# Reading a minibinder interface on FliW

A phenylalanine sits in a loop of the flagellar assembly factor FliW, with a proline next door, a methionine close by and several valines on the neighboring strands. This largely nonpolar patch, on a protein from an unclassified Acidobacteriota bacterium, is the site for our 72-residue minibinder.

Here is the target, which may be one domain of the protein: MIQSSAIDGVVTFPEGLPGFEAHRRFVLVASPDMAPFTVMQGVTDEAPSFVAVDPRVVDQGYPTTLDRIDLARLAAHEREPLLWLAIVAAHEDGRATANLRAPVVINPGTMRGIQIIAVDSPYRVDHPLPVD

And here is the starting binder: MSKKKKALKQAKKYLKSEKSKGKKLSKIILPALIILIAAVPEEKFDDFEIPDKFKNKKELKKYFKKLKKYFF

Predicted starting complex, target first:
Amino acid sequence: MIQSSAIDGVVTFPEGLPGFEAHRRFVLVASPDMAPFTVMQGVTDEAPSFVAVDPRVVDQGYPTTLDRIDLARLAAHEREPLLWLAIVAAHEDGRATANLRAPVVINPGTMRGIQIIAVDSPYRVDHPLPVD
Amino acid sequence: MSKKKKALKQAKKYLKSEKSKGKKLSKIILPALIILIAAVPEEKFDDFEIPDKFKNKKELKKYFKKLKKYFF
Repeated sequence: MIQSSAIDGVVTFPEGLPGFEAHRRFVLVASPDMAPFTVMQGVTDEAPSFVAVDPRVVDQGYPTTLDRIDLARLAAHEREPLLWLAIVAAHEDGRATANLRAPVVINPGTMRGIQIIAVDSPYRVDHPLPVD
Repeated sequence: MSKKKKALKQAKKYLKSEKSKGKKLSKIILPALIILIAAVPEEKFDDFEIPDKFKNKKELKKYFKKLKKYFF
């Protein structure tokens, strides 16, 4: 189910996030008042904070399907609703981007998350914001 | 100092005050607000005022509504 609702809880990334492998647990905060933004805050001291959006808000044709290996990484049954997030980055040159090439996917039924890095994806790590 | 730099400075100052009080939601929401303010182009940053203090969590969330217009 991709229906927007308040989600508040701790998500575990058993493999960590690339570049932040020591930070495996994040508080996830989303509410209608914050739409379309979701916040991921690492639970430990000095942990990173991320802001993310559903990649389909950025590109409505964005595919949201997973193979069996990725479903297993999430402990997800087939057709179980999943949360898809593209991390927003602010750059020192004043640009803002969304990472459509490496989405974060979270199973709200198991509170597990992964970041998918697709080598042959046609999508950019730095998709420009604002959306046209 | 640009309007954007002033807003970032005010938000960071507020975050230091809220962390000393141990407020959970402010500790999570305010860093996200700082990220989003930093992501707004300077030429588009207008009419965005950061108060010296927020009255409640609902007031803090209003800034996400204001910020989404710069991206969507």

All the structures are models, and computation, not experiment, decides whether a mutation strengthens binding, weakens it or leaves it alone.

The binder's second helix lies across target residues V27, V39, V51 and A90, while its fourth helix and tail meet the stretch from D33 to F37 and the loop around V131. Each candidate is built on the best design so far, the template, and compared with it.

## P31H, L36D and F64Y

Our opening candidate, with P31H, L36D and F64Y, is expected to be a much weaker binder. In the template, P31 grazes target S49, L36 rests on target F37 and V51, and F64 covers target M34, F37 and V39. The candidate has no reliable pose. Burying aspartate among nonpolar groups is a plausible cost, though we cannot separate the three mutations.

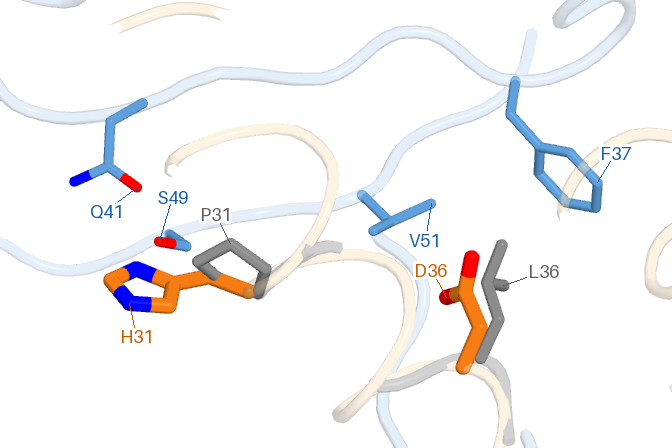
P31H and L36D overlaid on the template's pose near target F37, S49 and V51, with old side chains gray, new ones orange and target residues blue. In every panel, a dashed line is a polar contact in that particular model; only those that persist from model to model count as bonds in the text.

## K24Q, F64L and Y70R

With K24Q, F64L and Y70R, predicted binding is far weaker. Binder K24 and Y70 only brush target D8 and P130, whereas F64 lies against the nonpolar patch. Charges move and two rings disappear, but without a trustworthy placement we cannot say which matters.

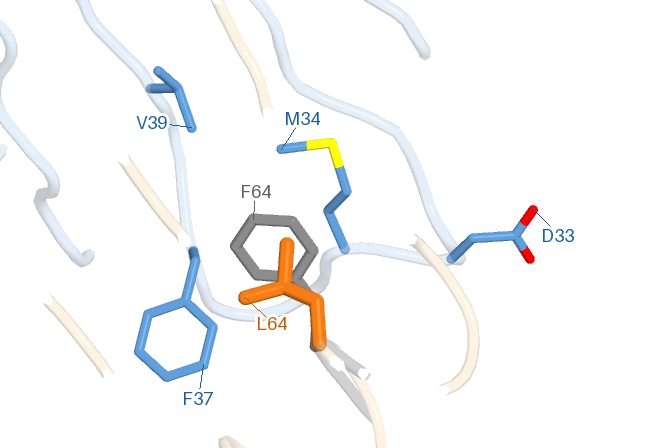
F64L laid onto the template's pose beside target M34, F37 and V39.

## K61R, K65E and F71Q

Combining K61R, K65E and F71Q in the fourth helix is computed to be strongly unfavorable. Binder K61 and K65 lie near target D33, which a glutamate might repel. Binder F71 contacts target F37 and L129, and glutamine would offer them less nonpolar surface. The new arrangement is uncertain, so both explanations are tentative.

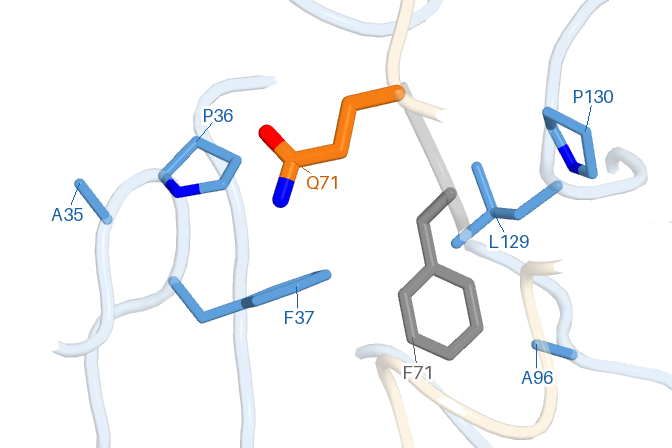
F71Q with target F37, L129 and P130.

## I28S

On its own, I28S is predicted to diminish binding. The binder's isoleucine leans on target V27 and Q41, and the serine version finds no convincing pose. A small polar side chain may be a poor partner for this strand surface.

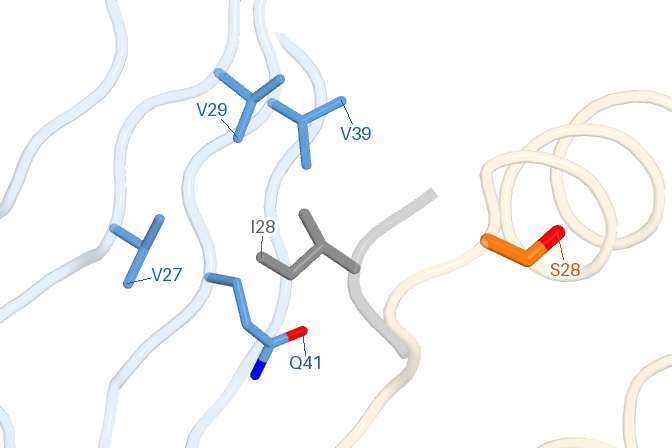
I28S superimposed on the template's pose near target V27, V29 and Q41.

## A38L

A38L is expected to hurt considerably. This second-helix alanine scarcely reaches target A90, and the leucine candidate cannot be placed with confidence. Crowding is conceivable, but so light a contact does not explain the loss.

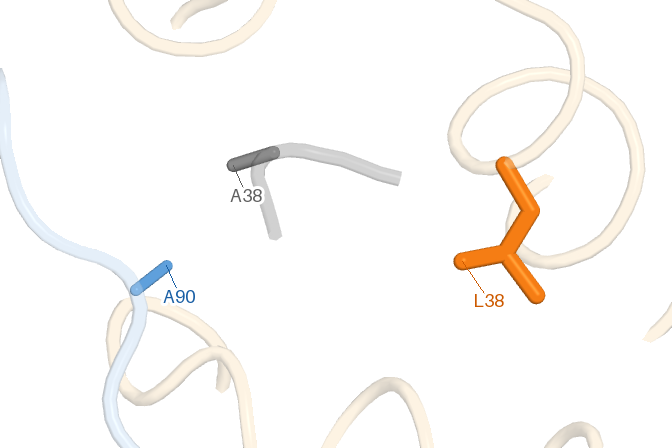
A38L overlaid on the template's pose next to target A90.

## I28R, A39Q and K61Y

Predicted binding is weaker with I28R, A39Q and K61Y. Long polar side chains replace binder I28, by target V27, and binder A39, against target A90. Position 61 gives up its positive charge beside target D33. Any of these could contribute, and no dependable pose emerges.

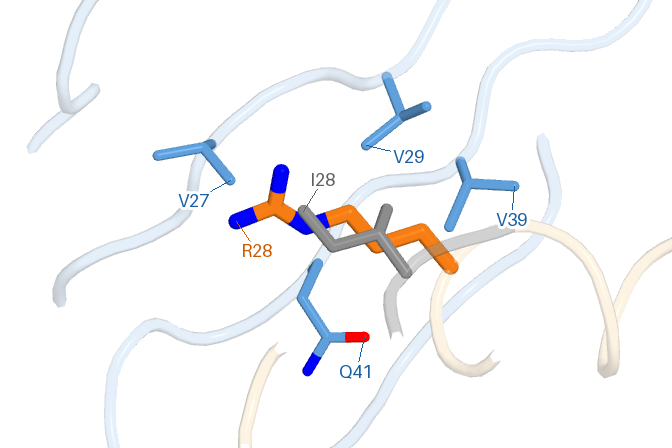
I28R among target V27, V29, V39 and Q41.

## I29D

The single mutation I29D is computed to be highly unfavorable. Binder I29 sits against target M34, while the aspartate version has no settled position. Aspartate is costly to bury and supports helices poorly, so either the contact or the second helix may suffer.

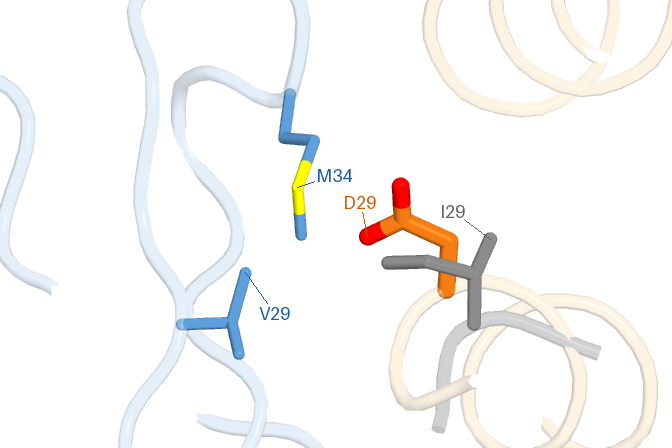
I29D laid onto the template's pose beside target V29 and M34.

## K4R, L36I and F64W

The candidate carrying K4R, L36I and F64W is expected to be a weaker binder. Binder K4 only skims target G94, but L36 and F64 both meet target F37. Each mutation keeps its chemical class while changing shape. Fit may be the problem, although the modelled complex is too doubtful to tell.

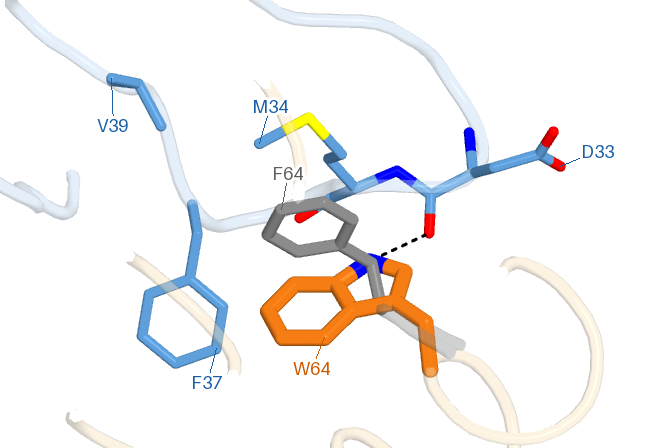
F64W with target M34, F37 and V39.

## F71R

F71R is expected to hurt. Besides touching target F37 and L129, binder F71 makes a backbone hydrogen bond with target V131. Arginine could in principle keep that bond, so the lost ring or added charge is the likelier cause. The candidate's pose remains unresolved.

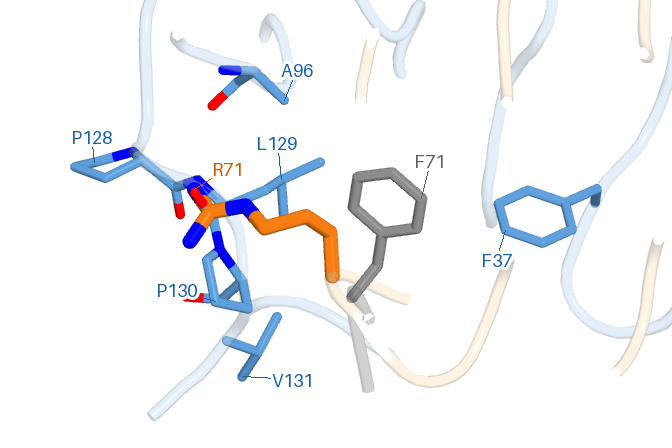
F71R superimposed on the template's pose near target F37, L129 and V131.

## I28W, F64W and F72Y

Together, I28W, F64W and F72Y are predicted to diminish binding sharply. All three enlarge interface residues, including the binder's terminal F72, which nestles among target P36, F37, V53, V57 and V131. Extra bulk may be hard to accommodate, but we have no credible pose to check.

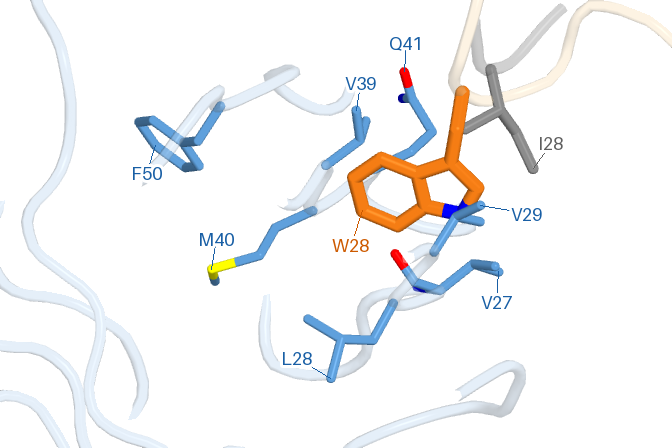
I28W overlaid on the template's pose near target V27, V29, V39 and Q41.

## K4Q

For K4Q, predicted binding is weaker. This first-helix lysine makes only glancing contact with target G94, and the glutamine candidate is not reliably placed. The contacts offer no explanation.

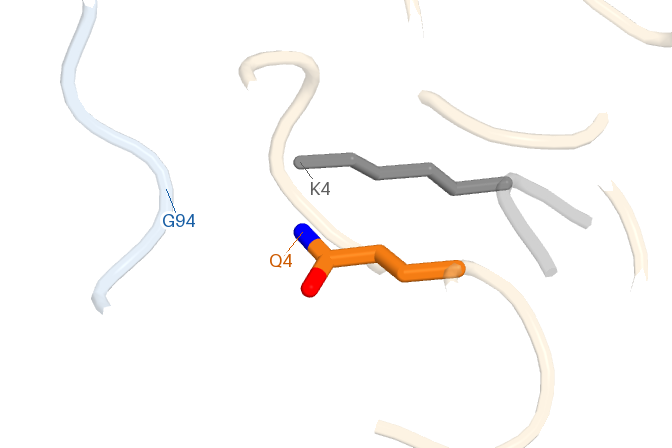
K4Q near target G94.

## A39L, P41S and K61Q

The set A39L, P41S and K61Q is computed to be very unfavorable. Leucine adds bulk where binder A39 meets target A90, serine may loosen a binder loop near target G94, and glutamine removes a charge beside target D33. With the pose in doubt, these remain possibilities.

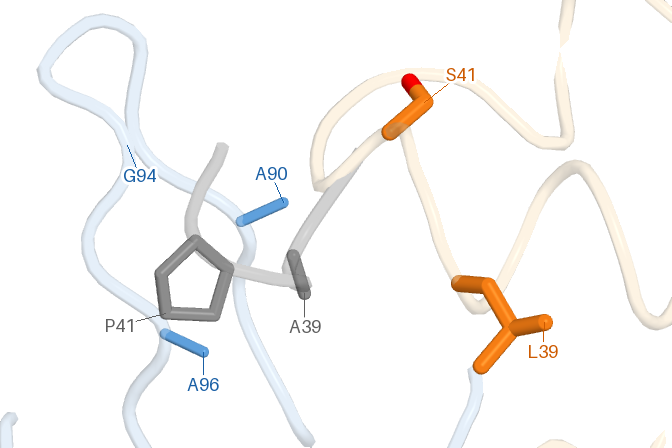
A39L and P41S laid onto the template's pose by target A90, G94 and A96.

## I29V, L36R and F71I

With I29V, L36R and F71I, we have a candidate expected to be a far weaker binder. It trims the side chains facing target M34 and L129, and brings a charge to where leucine meets target F37 and V51. That charge is a reasonable suspect, but it is not tested alone and no firm pose results.

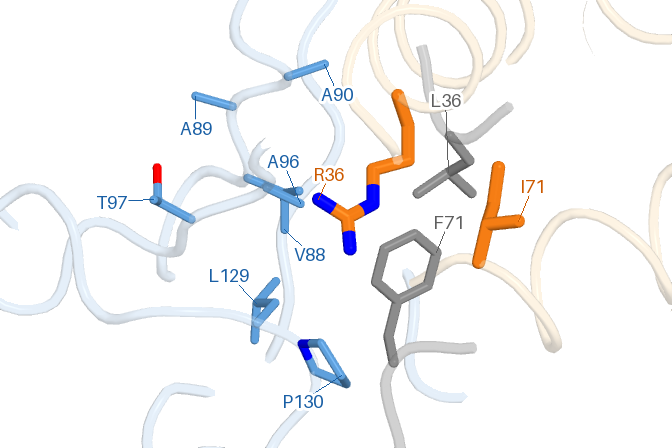
F71I and L36R overlaid on the template's pose near target V88, A90, A96 and L129.

## I28A, P31N and A32I

I28A, P31N and A32I, all in the second helix, are predicted to boost binding greatly, and the pose shifts. Binder A32 reaches only target V39, but I32 contacts M34, F37, V39 and V51. Position 28 leaves target V27 and Q41 to settle against V29, M34 and V39. Binder N31 stays at the margin, brushing target S49 and V51.

Elsewhere, binder K24 gains a hydrogen bond to target Q41 involving the backbone, L25 meets target M34, and K61 forms a salt bridge with target D33. Binder I29, L36 and A39 lose their respective contacts with target M34, V51 and A90.

Moving bulk one turn along the helix may seat it better, and removing proline may steady it, but no mutation earns the credit alone. This candidate becomes the template.

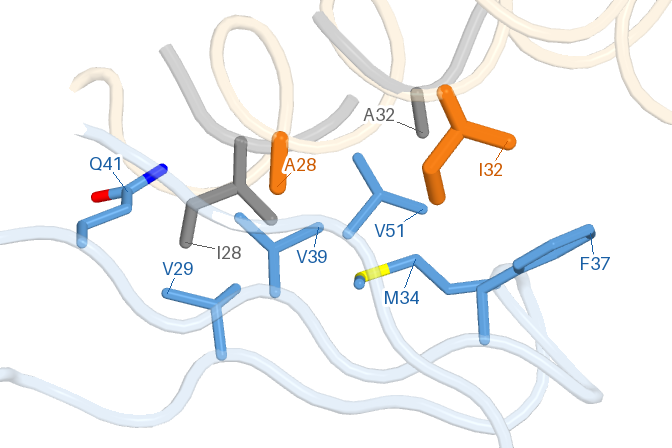
I28A and A32I near target V29, M34, F37, V39 and V51, with the old binder laid onto the new pose.

## F64L

On this template, F64L is expected to help. The binder's phenylalanine presses on target D33, M34 and F37, whereas leucine only grazes D33 and M34. Meanwhile, binder K68 trades its contact with target P36 for a hydrogen bond to the D33 backbone. The smaller side chain may let the fourth helix settle differently.

We carry F64L forward. It also appears in an earlier unfavorable combination on the starting design, a reminder that a group's outcome does not judge each member.

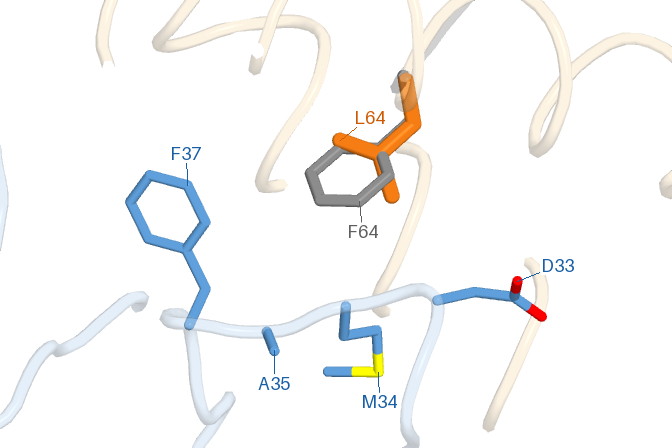
F64L beside target D33, M34, A35 and F37.

## A28K, I50L and F72K

Predicted binding is much weaker after A28K, I50L and F72K, and the pose moves. Binder K28 leaves target V29, M34 and V39 for S49 and a hydrogen bond to the T44 backbone. Binder K72 merely skims target A35 and D132, where phenylalanine contacts P36, F37, V57 and P130. Position 50 has no steady target contact either way.

Binder F71 picks up target F37, but the K24 hydrogen bond and A39's contact with target A96 disappear. Giving up two nonpolar contact sites probably outweighs the gains.

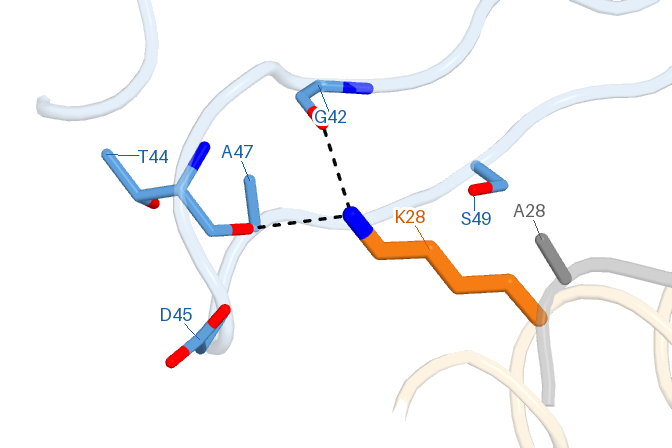
A28K near target T44 and S49, with the old binder laid onto the new pose.

## A39K

A39K is computed to be strongly unfavorable. The binder's alanine rests on target A96, while lysine stretches to L129, P130 and V131 and hydrogen-bonds to the P130 backbone. Binder Y70 loses target V131, and K24 loses its bond to target Q41. The long side chain seems to make its contacts at the expense of others.

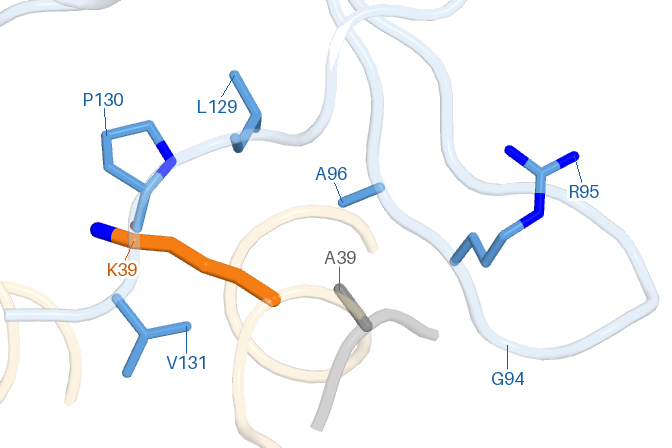
A39K with target A96, L129, P130 and V131.

## L64R, K68Y and K69R

L64R, K68Y and K69R are expected to hurt badly. Binder R64 contacts target D33 and bonds to its backbone. Binder Y68 meets target M34, A35 and F37, replacing lysine's hydrogen bonds to the D33 and A35 backbone with bonding to M34's. Position 69 loses its light touch on target D132, and binder Y70 loses its backbone bond to that residue. The new contacts apparently do not compensate, though we cannot apportion the loss.

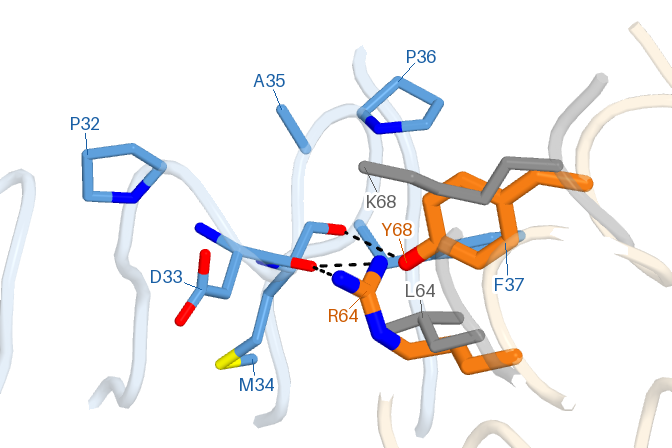
K68Y and L64R beside target D33, M34, A35 and F37.

## What this target wants

The best design carries I28A, P31N, A32I and F64L. Its interface is modelled with confidence, and it is expected to be a much stronger binder than the start.

Here is its sequence: MSKKKKALKQAKKYLKSEKSKGKKLSKAILNILIILIAAVPEEKFDDFEIPDKFKNKKELKKYLKKLKKYFF

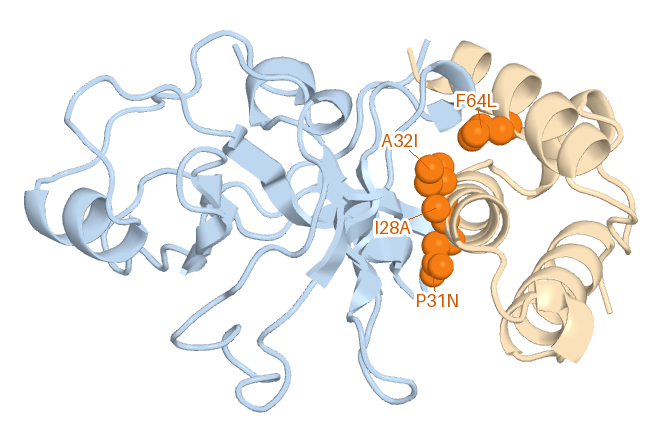
The final complex, with the target pale blue, the binder pale orange and side chains that differ from the start as orange spheres.

The predictions favor a nonpolar face on the binder's second helix. Small A28 and larger I32 cover the patch around target M34 and V39, flanked by L25 on M34, L36 on F37 and I35 on V51 and V88 through A90. Binder A39 stays small against target A96.

At the other end, they favor leucine over phenylalanine at binder position 64, and retain aromatic Y70 and F71 by target V131 and F72 against target P36, F37 and V57. Polar contacts line the rim: binder K24 with target Q41, K61 with D33, K68 with the D33 and A35 backbone, and Y70's backbone with D132's.

They argue against charges on the nonpolar face, bulk at binder positions 38 and 39, and replacing the terminal phenylalanines, though much of that evidence comes from combined mutations or the starting pose. Above all, they favor side chains that fit together, since added contacts can accompany weaker predicted binding.